Biochemist: The site on this GNAT family N-acetyltransferase is crowded with carboxylates, with a few hydrophobic side chains among them. How can a small helical binder compete with water for such a surface?

The target is: MHSPVFRAATLGDVDSCYAIEVESYEGDEAATREKIATRIQQYPDGFLCMELAGEVVGFINAGCAWEVVMSDEEFKELIGHDPKAPNVVIMSVVVHPKYQGKGYSSLLMKTFINSMKEKNKETIHLMCKERHIDLYKHFGYQYVKPSESDHGGMTWHEMVMKL

The starting binder is: NEREKLARQRRVLEKIMAELMESPYYDGRKIRLESIVRYGIYIGPEGREEVLRERFKEKGFSEELLERVLELFAKYEPELEQ

In silico complex, binder last:
Amino acid sequence: MHSPVFRAATLGDVDSCYAIEVESYEGDEAATREKIATRIQQYPDGFLCMELAGEVVGFINAGCAWEVVMSDEEFKELIGHDPKAPNVVIMSVVVHPKYQGKGYSSLLMKTFINSMKEKNKETIHLMCKERHIDLYKHFGYQYVKPSESDHGGMTWHEMVMKL
Amino acid sequence: NEREKLARQRRVLEKIMAELMESPYYDGRKIRLESIVRYGIYIGPEGREEVLRERFKEKGFSEELLERVLELFAKYEPELEQ
């Protein structure tokens, strides 16, 4: 059994992260390759990769905001991101389908939460599908509201954790 | 401080959006339009017009609405920060 290794992304990770992103989301829910590259280039400290035996198998990417507007599509390119801001906005949380159901998603999220605490961040925000609301409540997220966004043609739900 | 800056930006965003939504060229896409106006606030006056033109073209907003938003930014720029 290999213990996962966690590290910030580098530009060499763009293709492997994009492949996982596409396999994890349906249709146009997945971020484009260009958005993934921008997120890695602009804020690698908010782009956490999980490796098993030297292979990236999952990641979380995020930006930081002074005012959180989850429906702001421009933020997905980190427009309005400020690394000094106290509110963390997660854009993708993914584990490769091959590695799902083995506790890696939980470890990835717990590692990310601890990393944001160490950086003195105040909140973490994310959007999830209805079937994952209870999962995120288990991590300590609280339900906020249905999203005004119709991203990917599905209803998304806003969740927030106070750190 | 950042809270005062955020409050000014939010007030200006609300004023610009209210007037844009009264335009006969407004097509009902409030959330998408608001995101672009917010970008215009973030980028500041020196890059604003280029960014707004690019996003308006990309999202298919009319040239008439673009001209209106540029007028409104000129109107409210003193409130933002000069």

Structural biologist: It must pay for every charge it buries, through salt bridges or hydrogen bonds, while covering the hydrophobic spots. All structures and binding effects here are computed, not measured.

Biochemist: The first variant of the binder carries E2Q, M21Q and I31V. E2 rests on the target's W66, I31 on its E148, and M21 has no steady contact. Is predicted binding lost?

Structural biologist: No, it's gained, and all three mutations carry forward. Q2 still rests on W66, Q21 stays off the target, and V31 only grazes the target's S71 and E148. Shedding a negative charge near an acidic surface may help, but no mutation can be credited alone.

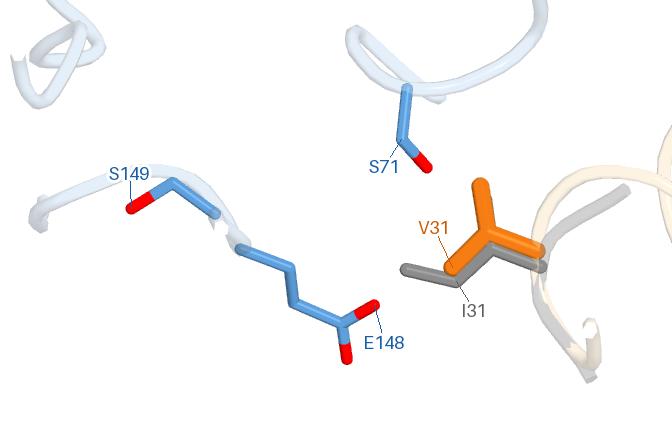
I31V beside the target's S71, E148 and S149, with the old side chain gray, the new one orange and target residues blue. These views use one predicted model apiece and draw its polar contacts as dashes; a bond that most other predictions lack is treated as absent in the text.

Biochemist: Binder R10 in helix 1 forms a salt bridge with the target's E67. R38 in helix 2 forms one with D72 and lies against V69. Does the R10L, R38M variant lose affinity?

Structural biologist: Yes, predicted affinity falls sharply, with no reliable binding arrangement. Neither hydrophobic replacement can pair with a carboxylate, which is the likely cause.

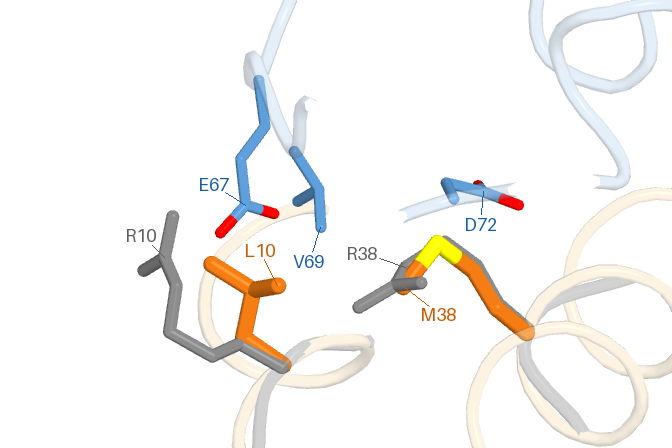
R10L and R38M overlaid on the earlier pose, near the target's E67, V69 and D72.

Biochemist: What's the likely effect of changing those arginines through R10D and R38K, along with I36Y, where isoleucine just brushes the target's E74?

Structural biologist: Likely a large loss in binding, and the binder sits differently. Y36 hydrogen-bonds to E74 and lies against the target's I79, but D10 has no steady partner and K38 only skims the target's Q42. Repulsion between D10 and E67 may help displace it.

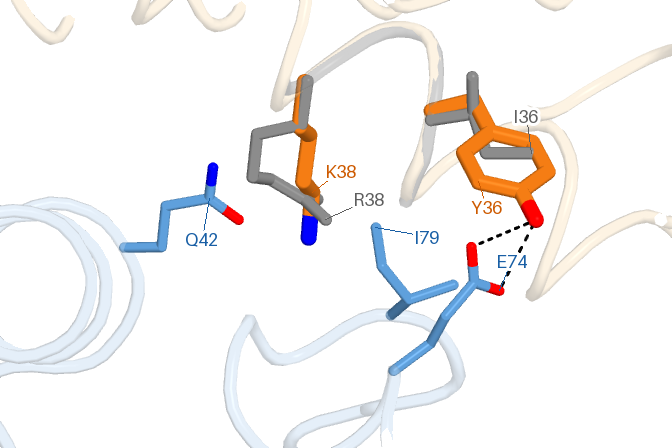
I36Y and R38K with the target's Q42, E74 and I79, the old binder overlaid on the new pose.

Biochemist: Binder Q2 touches W66. S35 sits against the target's D72 and hydrogen-bonds to the backbone of its E73, while R55 in helix 3 pairs with its E74 and E77. Do Q2L, S35F and R55K improve on the best design so far?

Structural biologist: No, predicted binding declines steeply, and no convincing complex emerges. Phenylalanine lacks serine's hydroxyl and may not fit, while lysine may span two carboxylates less well than arginine.

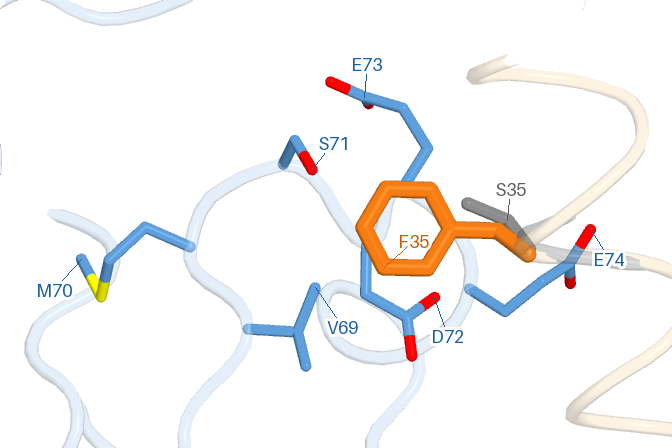
S35F overlaid on the earlier pose, beside target residues V69 to E74.

Biochemist: Binder Y39 lies on the target's E74 and I79. Could Y39G, with R38F at the D72 salt bridge, cost the binder some grip?

Structural biologist: Yes, the modelled grip loosens greatly, leaving its placement uncertain. Phenylalanine cannot supply the charge, and glycine may destabilize helix 2. Either could be responsible.

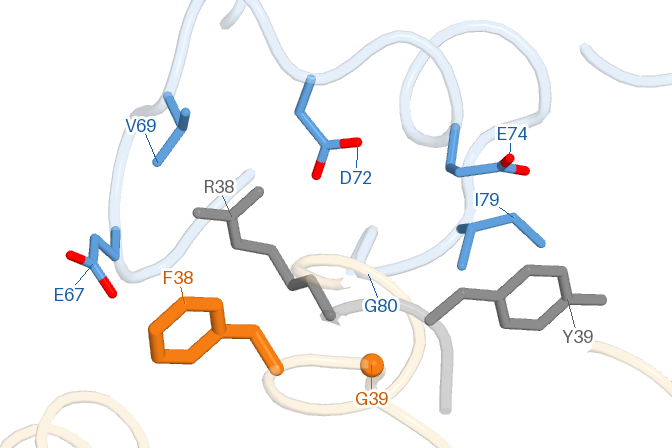
R38F and Y39G overlaid on the earlier pose, near the target's V69, D72, E74 and I79.

Biochemist: Would Q2S, V31F and S35M make the binder better? The old residues meet the target at W66, lightly at S71 and E148, and at D72 and E73, respectively.

Structural biologist: Probably not; it looks far worse, with no dependable predicted complex. Two larger, nonpolar side chains may crowd this polar surface, and position 35 again loses its hydroxyl.

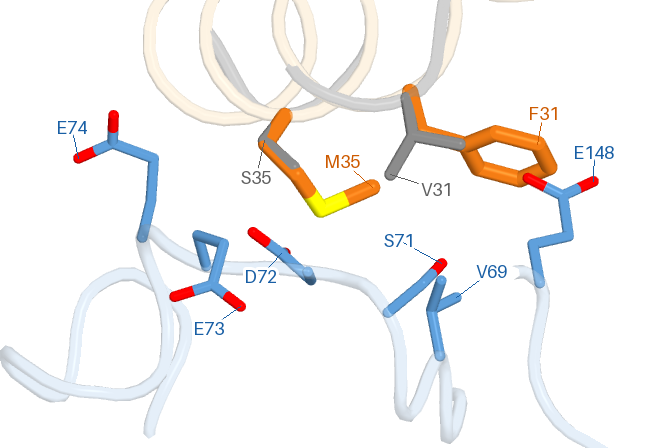
V31F and S35M overlaid on the earlier pose, near the target's S71, D72, E73 and E148.

Biochemist: Is predicted binding lost with R38Y alone, replacing the arginine that meets the target's V69 and D72?

Structural biologist: Yes, it declines drastically, and the binder finds no clear placement. This isolates position 38. Arginine seems suited to it because its aliphatic stem can cover V69 while its charged tip pairs with D72.

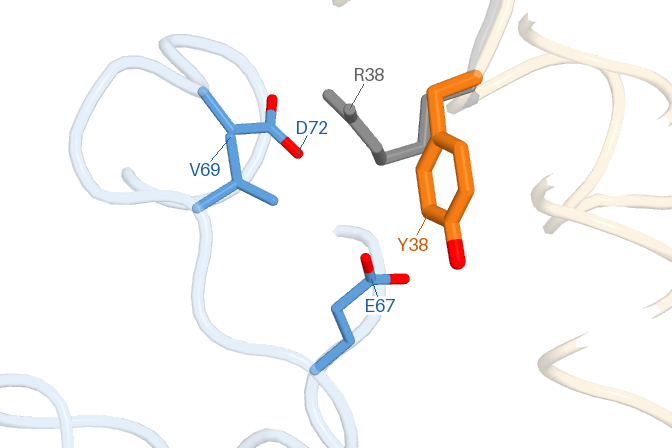
R38Y overlaid on the earlier pose, near the target's E67, V69 and D72.

Biochemist: Does the R10E, V31T variant lose affinity? R10 pairs with the target's E67, and V31 grazes its S71 and E148.

Structural biologist: Yes, much of the predicted affinity is lost, and the docking is unreliable. Threonine is about valine's size, so I suspect the charge reversal opposite E67.

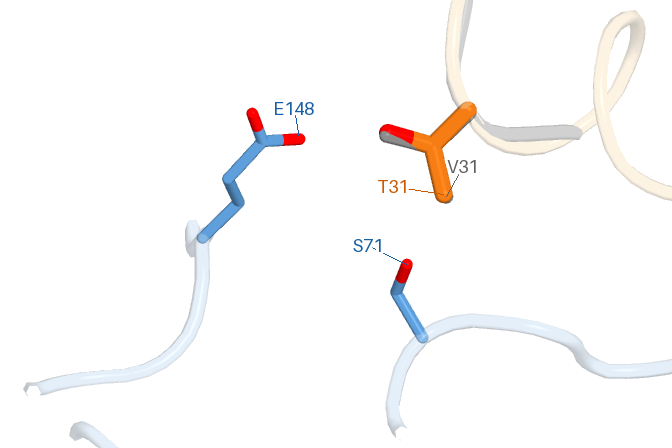
V31T overlaid on the earlier pose, near the target's S71 and E148.

Biochemist: What's the likely effect of Q2Y and R10K, at the contacts with the target's W66 and E67?

Structural biologist: Likely a loss in binding. Y2 still lies on W66, but K10 hardly reaches E67. Positive charge alone may not replace arginine's length and forked tip, though the tyrosine could also contribute.

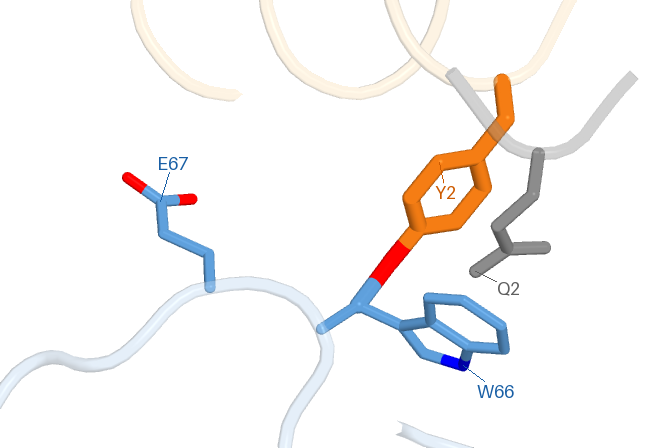
Q2Y beside the target's W66 and E67.

Biochemist: Binder R32 in helix 2 has no steady target contact. Does R32S improve binding over the best design so far?

Structural biologist: Yes, predicted binding improves, and the mutation is kept. S32 hydrogen-bonds to the target's E73 and D150, with a backbone hydrogen bond to D150 too. Elsewhere, binder R29 settles against D150, K30 pairs with E148, and L6 reaches E67. A small polar residue apparently lets this end of the helix approach more closely, even at the cost of a positive charge.

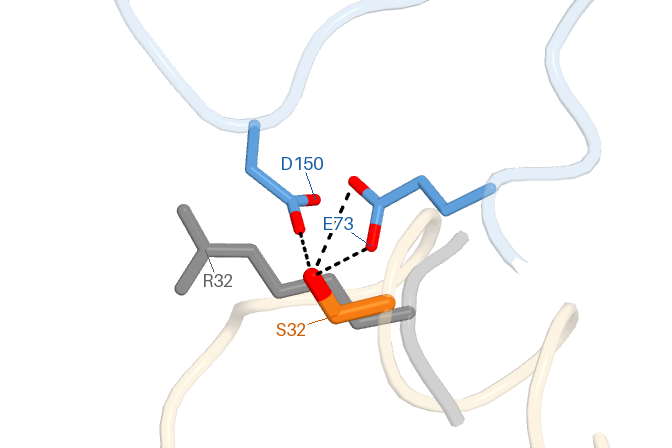
R32S with the target's E73 and D150.

Biochemist: Could R29N, S35N and R38Y weaken the grip? Loop residue R29 rests on the target's D150, S35 bonds to its E73 backbone, and R38 meets V69 and D72.

Structural biologist: Yes, the predicted grip loosens severely, with no credible complex. R38Y is already very damaging alone, so this says little about the asparagines.

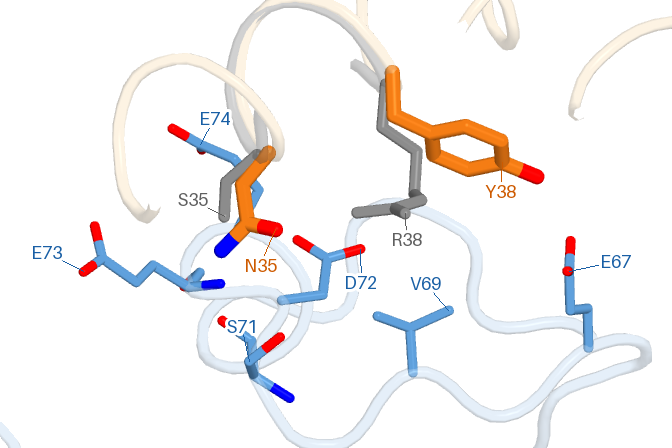
S35N and R38Y overlaid on the earlier pose, near the target's V69, D72 and E73.

Biochemist: Would Q2D and R29V, at the contacts with the target's W66 and D150, make the binder better?

Structural biologist: Probably not; the prediction looks much worse. D2 leaves W66 and V29 barely reaches D150. Binder L6 also loses E67, and V31 loses E73. Both mutations shorten a side chain and make the binder more negative, which plausibly suits this acidic site poorly.

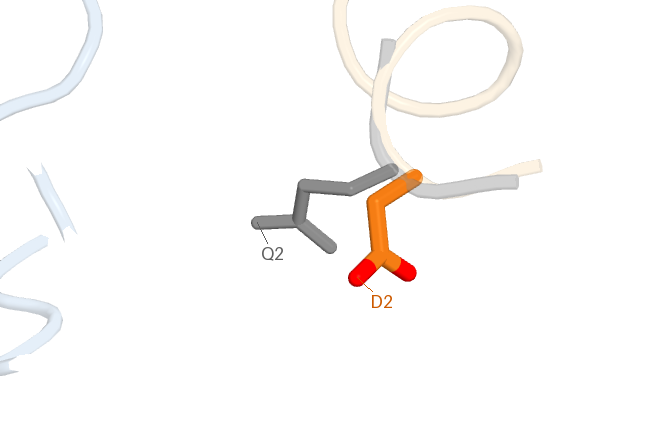
Q2D, with the old binder overlaid on the new pose.

Biochemist: Binder L6 touches the target's W66 and E67, and Y39 its E74 and I79. Is predicted binding lost with L6V and Y39A?

Structural biologist: No, it's gained, and this becomes the best design so far. V6 keeps only E67, A39 still meets E74 and I79, and binder I43 now reaches I79. The K30 salt bridge to E148 and V31's contact with S71 disappear. Alanine favors helices and may let helix 2 sit closer, but its effect can't be separated from that of L6V.

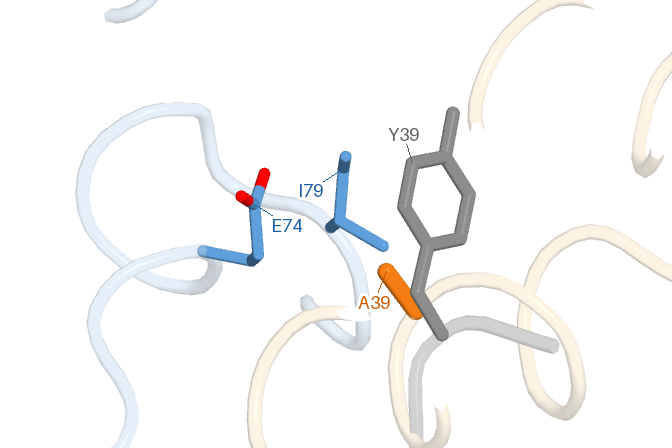
Y39A with the target's E74 and I79.

Biochemist: Does the Q2R, Y42K variant lose affinity? Q2 lies on the target's W66, and Y42 covers its I79 and G80.

Structural biologist: Yes, predicted affinity is lost. R2 keeps W66 and adds a salt bridge to the target's D82, but K42 touches only G80. Uncovering hydrophobic I79 may cost more than the new ion pair returns.

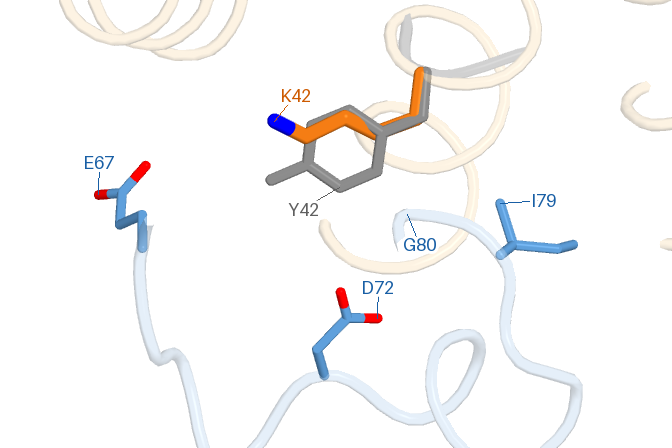
Y42K near the target's E67, D72, I79 and G80.

Biochemist: Binder R29 touches the target's D150. V31 now nestles against E148, S149 and D150, with a backbone hydrogen bond to D150, and R38 still meets V69 and D72. What's the likely effect of R29K, V31K and R38K?

Structural biologist: Likely a large loss in binding. K38 keeps the salt bridge but loses V69, K29 has no steady contact, and K31 merely brushes S71 and E148. Binder V6 gains W66, but the backbone bonds from K30 and S32 to D150 go, as does S32's bond to E73. Close fit seems to matter more here than added charge.

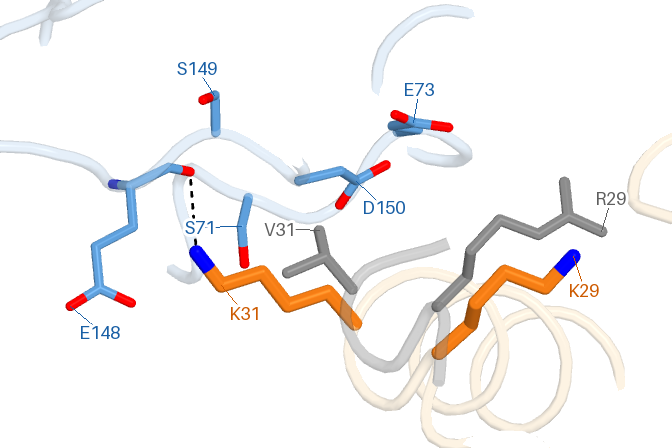
R29K and V31K near the target's S71, E73 and E148 to D150.

Biochemist: Binder G28, in the loop, grazes the target's D150. Does G28Y improve on the best design so far?

Structural biologist: No, predicted binding is on a par, so glycine stays. Y28 also just grazes D150, while binder I36 picks up the target's E74. The ring seems to find little to hold.

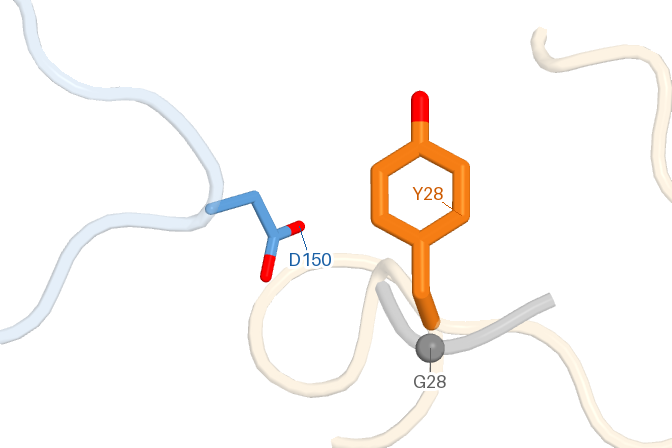
G28Y beside the target's D150.

Biochemist: Which design comes out best overall?

Structural biologist: The one with E2Q, L6V, M21Q, I31V, R32S and Y39A. It is predicted to bind far better than the start, through a confidently modelled interface.

Its sequence is: NQREKVARQRRVLEKIMAELQESPYYDGRKVSLESIVRAGIYIGPEGREEVLRERFKEKGFSEELLERVLELFAKYEPELEQ

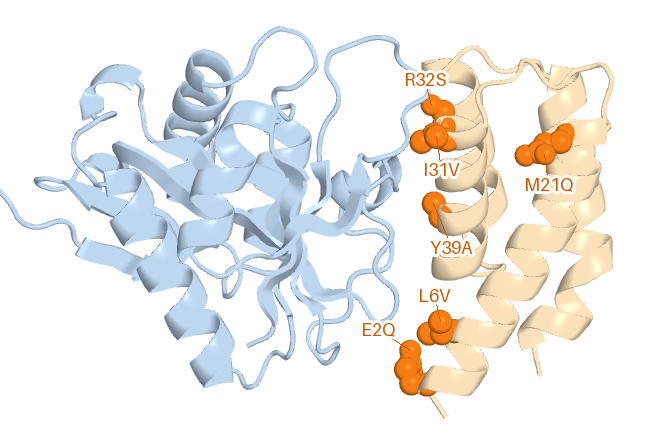
The final complex, with the target pale blue, the binder pale orange and side chains that differ from the start as orange spheres.

Biochemist: So what does this target want from a binder?

Structural biologist: The predictions favor arginine at binder position 38, against the target's V69 and D72, and probably at 10, opposite E67. Binder R55 pairs with E74 and E77, and K59 with E73, though neither is tested alone.

They also favor compact residues where helix 2 comes close: V31 against target residues E148 to D150, S32 bonding to E73 and D150, and S35 to the E73 backbone. Binder A39, Y42 and I43 give I79 a hydrophobic cover, while Q2, V6 and R29 rest on W66, E67 and D150, respectively.

They argue against acidic residues at binder positions 2 and 10, bulk at 31 and 35, and treating lysine as a stand-in for arginine, although those warnings come from combined mutations. The firmest predicted lessons are serine at 32 and keeping arginine at 38.